# Reading a nanobody interface, residue by residue

The target is a Ground-like domain-containing protein from Spirurina, possibly just one domain of it: MRRPVVSATPASTTSTQTARKARGAVTISENKCNSIILEDLLTKNINETDPVASKRAIHKAAQEQVNDAVIDIICSDAGFTYIVSTSEYCEAQKEKVICFIYKKP

The starting binder is a nanobody: DVQLQASGGGSVQAGGSLRLSCVASQNIDRNNILGWYRQVPGSQRERVALIQDDRTVYAGSVEGRFTISRDNAKNSIYLQMNNLKPEDSAVYYCRANDDYDYWGQGTQVTVSS

Predicted starting complex, target first:
Amino acid sequence: MRRPVVSATPASTTSTQTARKARGAVTISENKCNSIILEDLLTKNINETDPVASKRAIHKAAQEQVNDAVIDIICSDAGFTYIVSTSEYCEAQKEKVICFIYKKP
Amino acid sequence: DVQLQASGGGSVQAGGSLRLSCVASQNIDRNNILGWYRQVPGSQRERVALIQDDRTVYAGSVEGRFTISRDNAKNSIYLQMNNLKPEDSAVYYCRANDDYDYWGQGTQVTVSS
Repeated sequence: MRRPVVSATPASTTSTQTARKARGAVTISENKCNSIILEDLLTKNINETDPVASKRAIHKAAQEQVNDAVIDIICSDAGFTYIVSTSEYCEAQKEKVICFIYKKP
Repeated sequence: DVQLQASGGGSVQAGGSLRLSCVASQNIDRNNILGWYRQVPGSQRERVALIQDDRTVYAGSVEGRFTISRDNAKNSIYLQMNNLKPEDSAVYYCRANDDYDYWGQGTQVTVSS
């Protein structure tokens, strides 16, 4: 069973021609996501200034939309790294808030 | 490496339709994420539509007007864009996500009033 690896380079073309300093701050990375359902869940529920509110909103929405699995959610505005063993996961970012969601095995 | 070739852009008046195509250089697993993004100058790329297996998701601004589909025999995905609006004007990029993130070169869509 292959462990999902979240080491893909952020879409290296996410910065505009004129704004190298905007790396990661305004870009949602699709490289660290293998589920469009989880990606949509994150993208529609992240609060761009509040990781705690984001986590709670995502959890509430997941109870309605991802009821076939138990899920874990991590959100932060200070960055984090992770290694998890799961078949379905997604990381998304809105402004400075980064959230990661995955289905528990 | 997967190469993606996007096409089908052009100019159309508001209310019109266009169909974008994206052809992959090799077979893409149905469980991989495929989709369309768009970008206007000075802004970040935004998600338009994604397809994975038999599931699809859409940005709220295009839901009901755009339809993503795929043809596995042709290694292609499509974006049918109906009832186009000036705010849909952008460069449209197709994307394939496998273990790596692959992007097409983009195709311009211009919608005039």

Residues are numbered sequentially along each chain, without an antibody scheme. All structures and outcomes here come from computation, not experiment.

The binder sits against a target helix and the loop before it. Its I33, in CDR1, rests on target N34, S35 and I36. In CDR2, L50, Q52 and V57 gather around I36, with V57 also touching D40, while Q52 hydrogen-bonds to the backbone of N34 and I36, and R55 leans on I37. Framework R47 forms a salt bridge with target D40 but lies near the like-charged K44. In CDR3, D99 pairs with target R2.

Each variant carries one replacement in the binder and is compared with the best design so far, the reference.

## 1. What does L50I do in CDR2?

It is predicted to be damaging. Leucine lies against target I36, but with isoleucine the model cannot place the binder reliably. The two are equally large and hydrophobic, so branching nearer the backbone may be the difficulty.

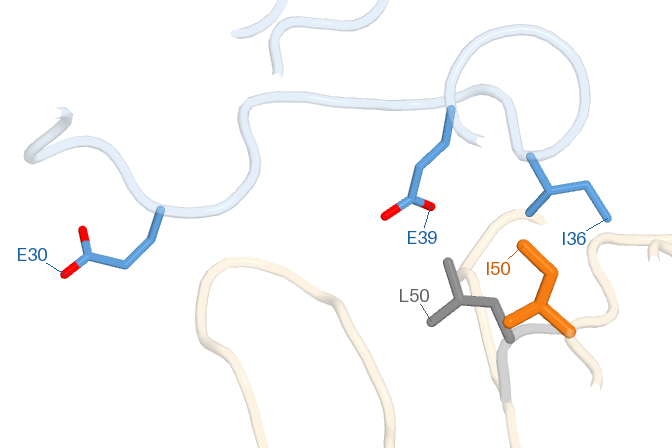
L50I near target E30, I36 and E39, with the old side chain gray, the new one orange and target residues blue. The close-ups each come from a single predicted structure, whose polar contacts are dashed; only those that persist from model to model count as bonds in the text.

## 2. How does L50H fare?

This variant is expected to be a weaker binder. The leucine contact with target I36 again gives way to an uncertain pose. A polar ring may be a poor neighbor for that hydrocarbon side chain.

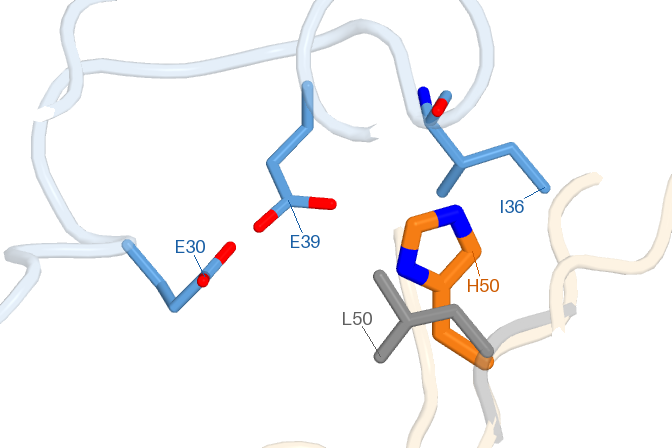
L50H laid onto the earlier design's pose, with target E30, I36 and E39.

## 3. And L50F?

The replacement is predicted to be tolerated, with no gain, so leucine stays. Phenylalanine keeps the hydrophobic contact with target I36. The binder shifts, its R55 gaining a salt bridge to target E88 as R47 loses its own to D40, changes that may offset each other.

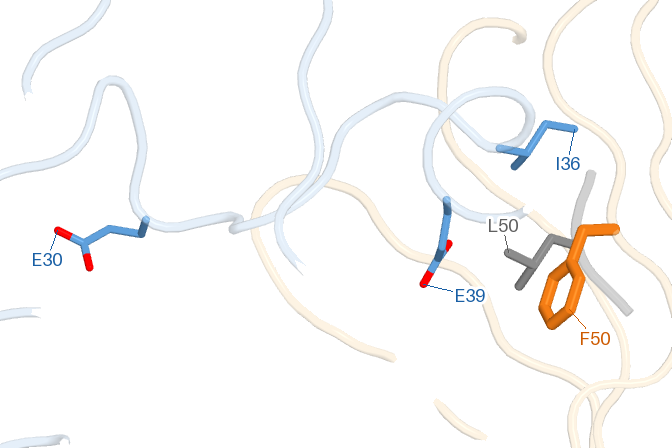
L50F beside target E30, I36 and E39.

## 4. What comes of N97Y in CDR3?

Computed binding hardly moves. Asparagine only grazes target N31 and C33, whereas tyrosine settles against N31 in a shifted pose. That closer contact brings no evident benefit and is not kept.

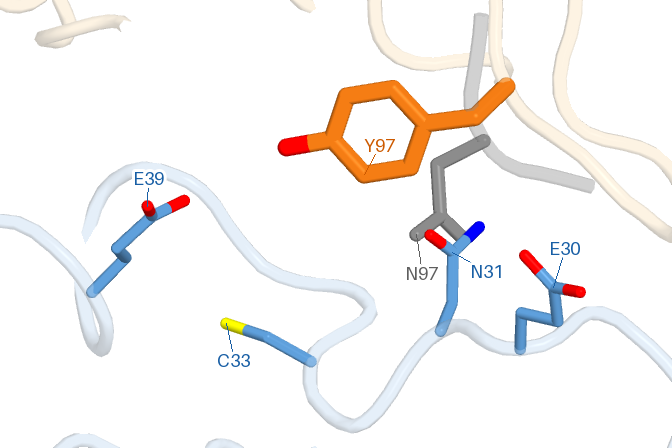
N97Y with target E30, N31, C33 and E39.

## 5. Where does D99G lead?

It comes out ahead in the prediction and becomes the reference. The CDR3 aspartate's salt bridge to target R2 disappears, and glycine merely brushes target N31, but binder R95 now pairs with target E39. Removing a negative charge may ease the loop's approach to the acidic helix. A salt bridge is not always worth preserving.

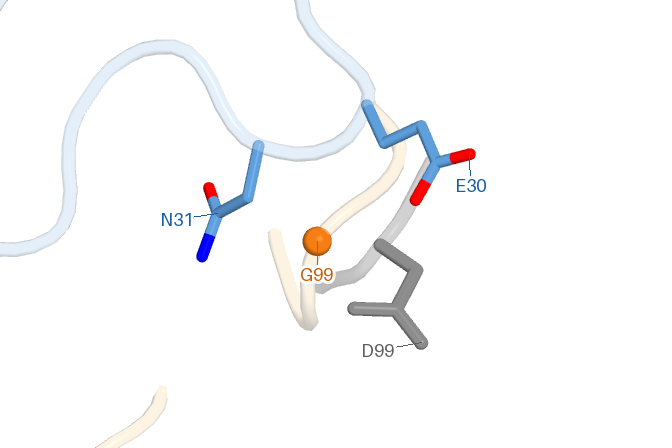
D99G near target E30 and N31, with the old binder laid onto the new pose.

## 6. What about I33V in CDR1?

The variant is less likely to bind, by the model. Isoleucine spans target N34, S35 and I36, while valine, a carbon shorter, reaches only I36. Binder R47 is no longer close to target K44, but any relief from repulsion seems too little to repay the lost packing.

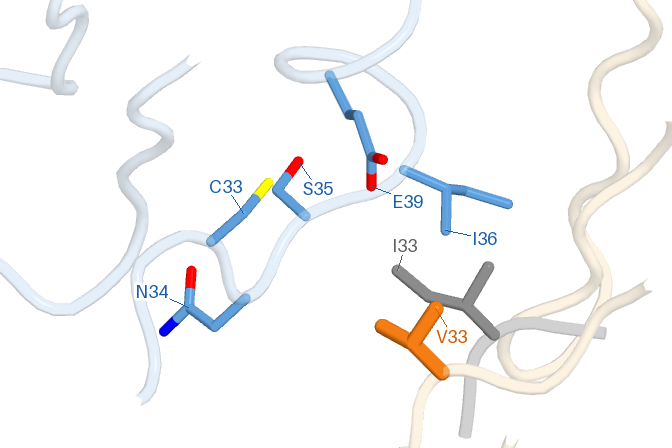
I33V with target C33, N34, S35, I36 and E39.

## 7. What happens with N97R?

This is predicted to be advantageous, and it joins D99G in the reference. Where asparagine skimmed target N31 and C33, arginine forms a salt bridge with E39. The pose shifts and binder R95 gives up that same partner, which suggests that position 97 presents a positive charge to E39 more effectively.

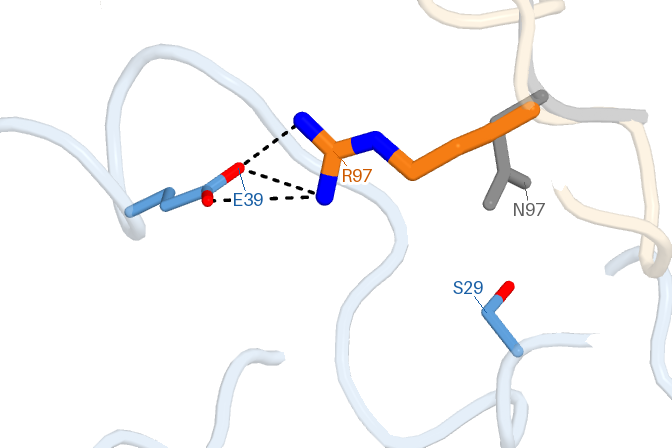
N97R near target S29 and E39, with the old binder laid onto the new pose.

## 8. What is the effect of V57Q in CDR2?

Computed binding goes down sharply. Valine fits against target I36 and D40, and with glutamine no dependable pose emerges. A longer, polar side chain probably fits badly where a compact hydrophobic one covers the helix.

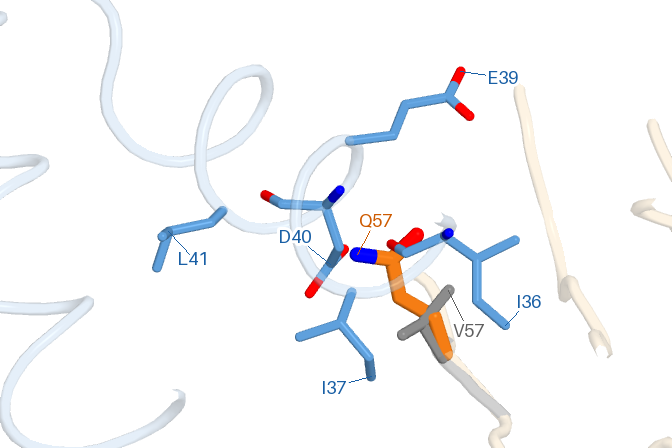
V57Q laid onto the earlier design's pose, with target I36, I37, E39, D40 and L41.

## 9. Does G99S change anything?

The prediction is about level, and glycine stays. In the current reference it has no lasting target contact, and serine only brushes target N31. Both are small and uncharged, consistent with the earlier gain coming from removal of aspartate rather than from glycine's flexibility.

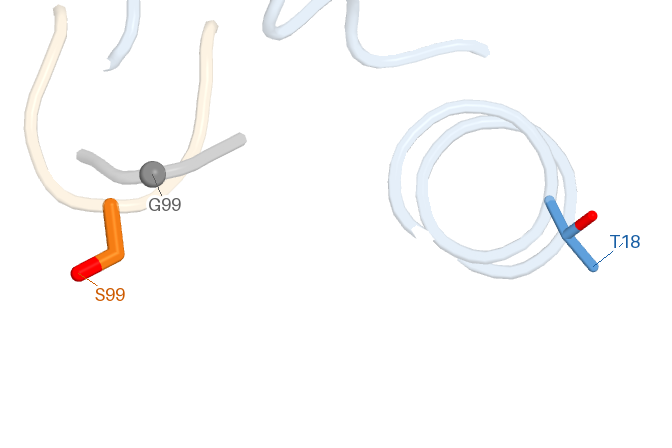
G99S with target T18.

## 10. What does L50G bring?

The variant is expected to be a much stronger binder and becomes the reference, carrying D99G and N97R with it. Glycine retains just a trace of leucine's contact with target I36. The binder resettles, however, and its R47 now lies against I36 and gains a salt bridge with E39.

Removing the side chain plausibly makes room for this arrangement, which isoleucine, histidine and phenylalanine would not. Size alone cannot be the rule, since bulky phenylalanine was tolerated in the starting design.

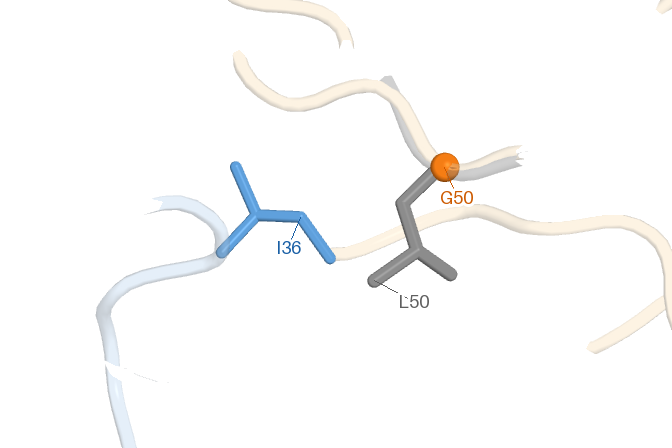
L50G and target I36, with the old binder laid onto the new pose.

## 11. How does Q26W play out in CDR1?

It is predicted to be tolerated but no better, so it is left behind. The pose shifts, yet neither glutamine nor tryptophan holds a contact with the target. A large aromatic surface offers little without a partner.

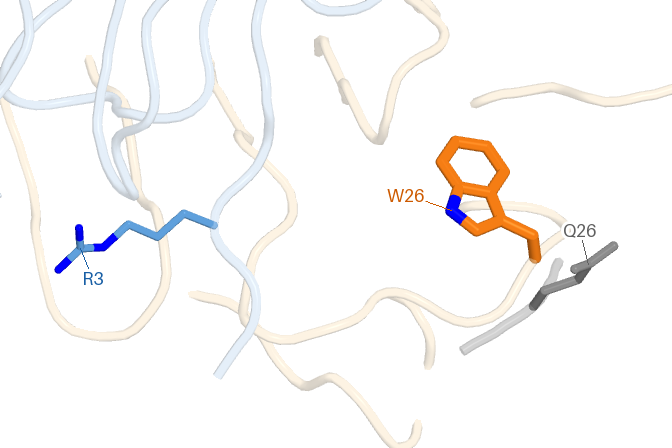
Q26W with target R3.

## 12. And I28L, in the same loop?

Computed binding stays much the same, and the reference stands. Neither isomer makes a persistent target contact, so the interface probably cannot sense the difference in branching.

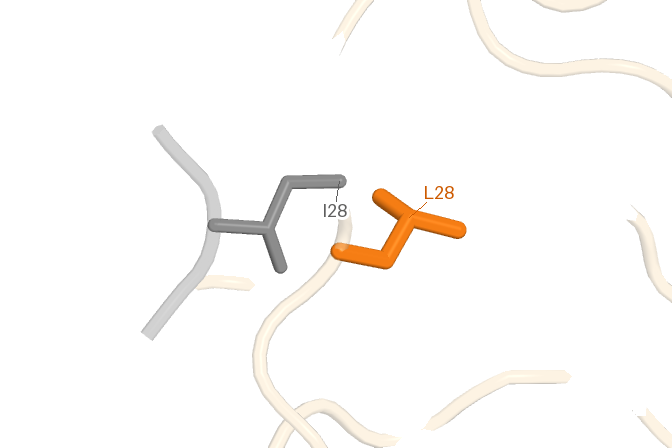
I28L, with no target residue close enough to draw.

## 13. What follows from L34I?

The variant comes out roughly even in the prediction and is not kept. This CDR1 leucine has no stable target contact. Isoleucine just reaches target I36 in a shifted pose, apparently too lightly to matter.

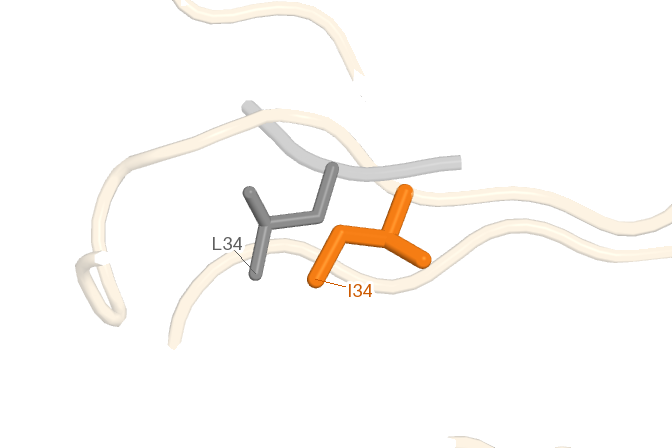
L34I, with no target residue near enough to show.

## 14. What does Y100F do in CDR3?

By the model, binding is about as likely as before, so tyrosine stays. It has no regular partner on the target, and phenylalanine only grazes target T27 as the pose moves. The hydroxyl appears dispensable.

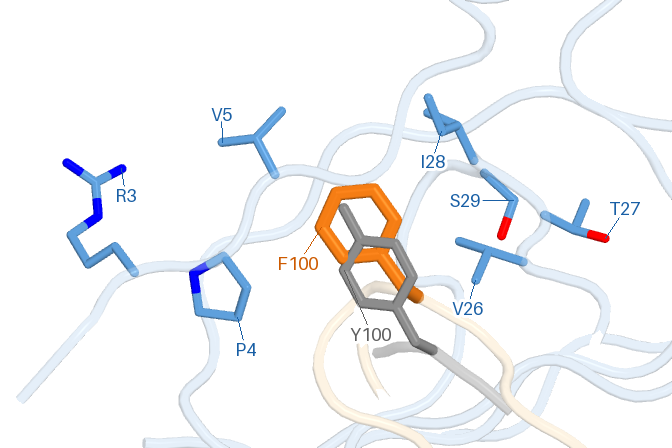
Y100F with target R3, P4, V5 and V26 through S29.

## 15. How does R55P fare in CDR2?

It falls behind in the prediction. In the reference, arginine rests on target I37 and pairs with E88, whereas proline keeps only the I37 contact. The pose shifts, and binder R95 takes over from R97 at target E39. The lost charge pairing is a likely cause, though proline's backbone constraint may contribute.

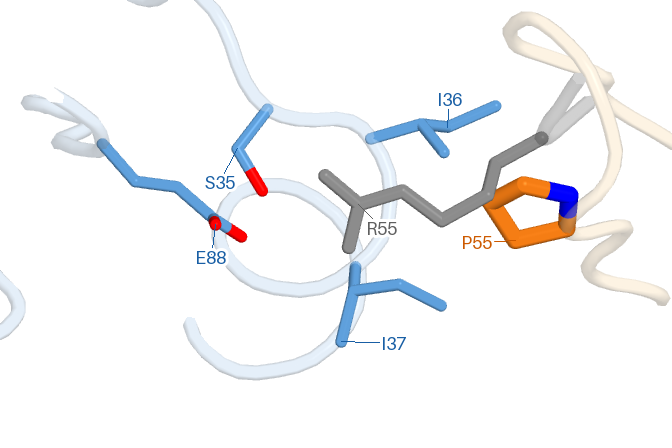
R55P with target S35, I36, I37 and E88.

## 16. What about N31Q in the binder's CDR1?

Computed binding is essentially unchanged, and asparagine is retained. Lengthening the amide side chain accompanies a shift in pose, but neither version engages the target consistently.

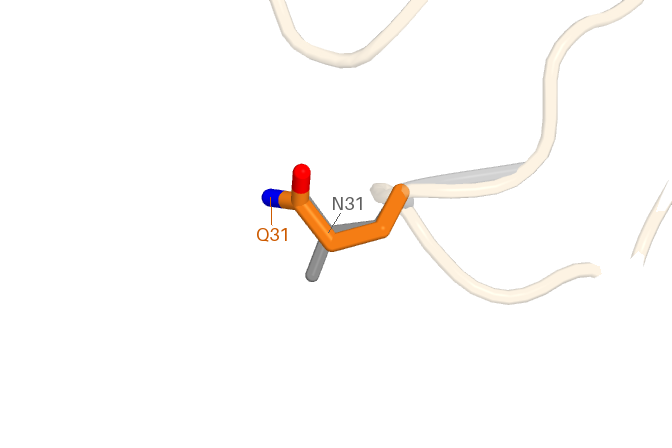
N31Q, with the old binder laid onto the new pose and no target residue close enough to draw.

## 17. Does D29Q make a difference?

It is predicted to be neutral and is not carried forward. The pose moves, but neither residue at this CDR1 position keeps hold of the target. Unlike D99G, this removal of a negative charge brings no gain, so location seems to matter more than net charge.

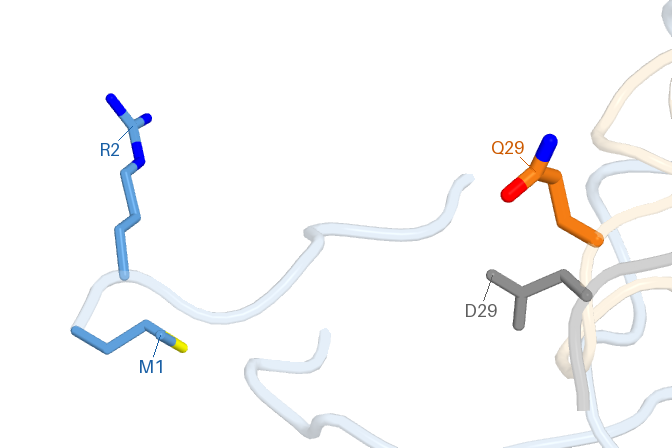
D29Q with target M1 and R2.

## 18. What happens with Y100G?

The variant is expected to bind about as well as the reference, which stays. The pose shifts, with neither tyrosine nor glycine in sustained contact with the target. Taken with Y100F, this suggests that the ring itself contributes little.

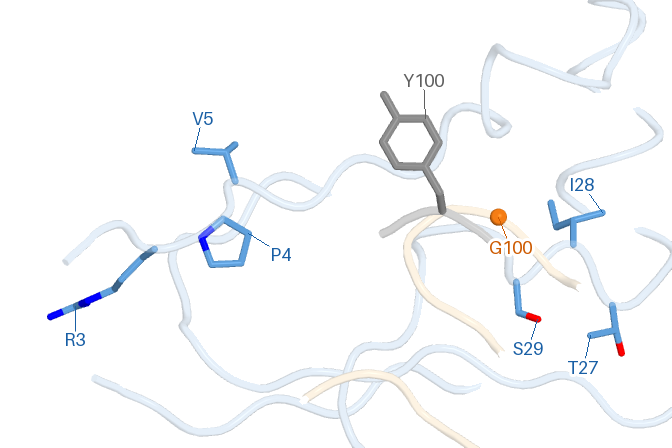
Y100G with target R3, P4, V5, T27, I28 and S29.

## What does this target want from a binder?

The best design combines L50G, N97R and D99G: DVQLQASGGGSVQAGGSLRLSCVASQNIDRNNILGWYRQVPGSQRERVAGIQDDRTVYAGSVEGRFTISRDNAKNSIYLQMNNLKPEDSAVYYCRARDGYDYWGQGTQVTVSS

It is predicted to bind far better than the start, and its interface is modelled with confidence.

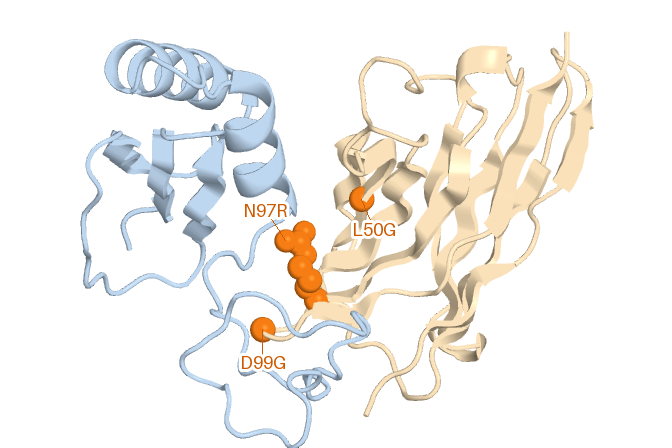
The whole final complex, target pale blue and binder pale orange, with side chains that differ from the start as orange spheres.

The predictions favor close packing around target I36, with isoleucine at binder position 33 and compact, hydrophobic valine at 57. Binder Q52 hydrogen-bonds to the backbone of target N34 and I36, and Y58 makes a backbone hydrogen bond to target K44, though neither position was varied.

Around that center, they favor arginines facing acidic residues: binder R47 with target E39 and D40, R97 with E39, and R55 with E88. Glycine is preferred at binder position 50, probably because it lets R47 reach I36 and E39, and a small, uncharged residue suits 99. Positions 26, 28, 29, 31, 34 and 100 are indifferent to the replacements tried.

The predictions argue against aspartate at 99, isoleucine or histidine at 50, shortening I33 to valine, glutamine at 57, and trading R55 for proline.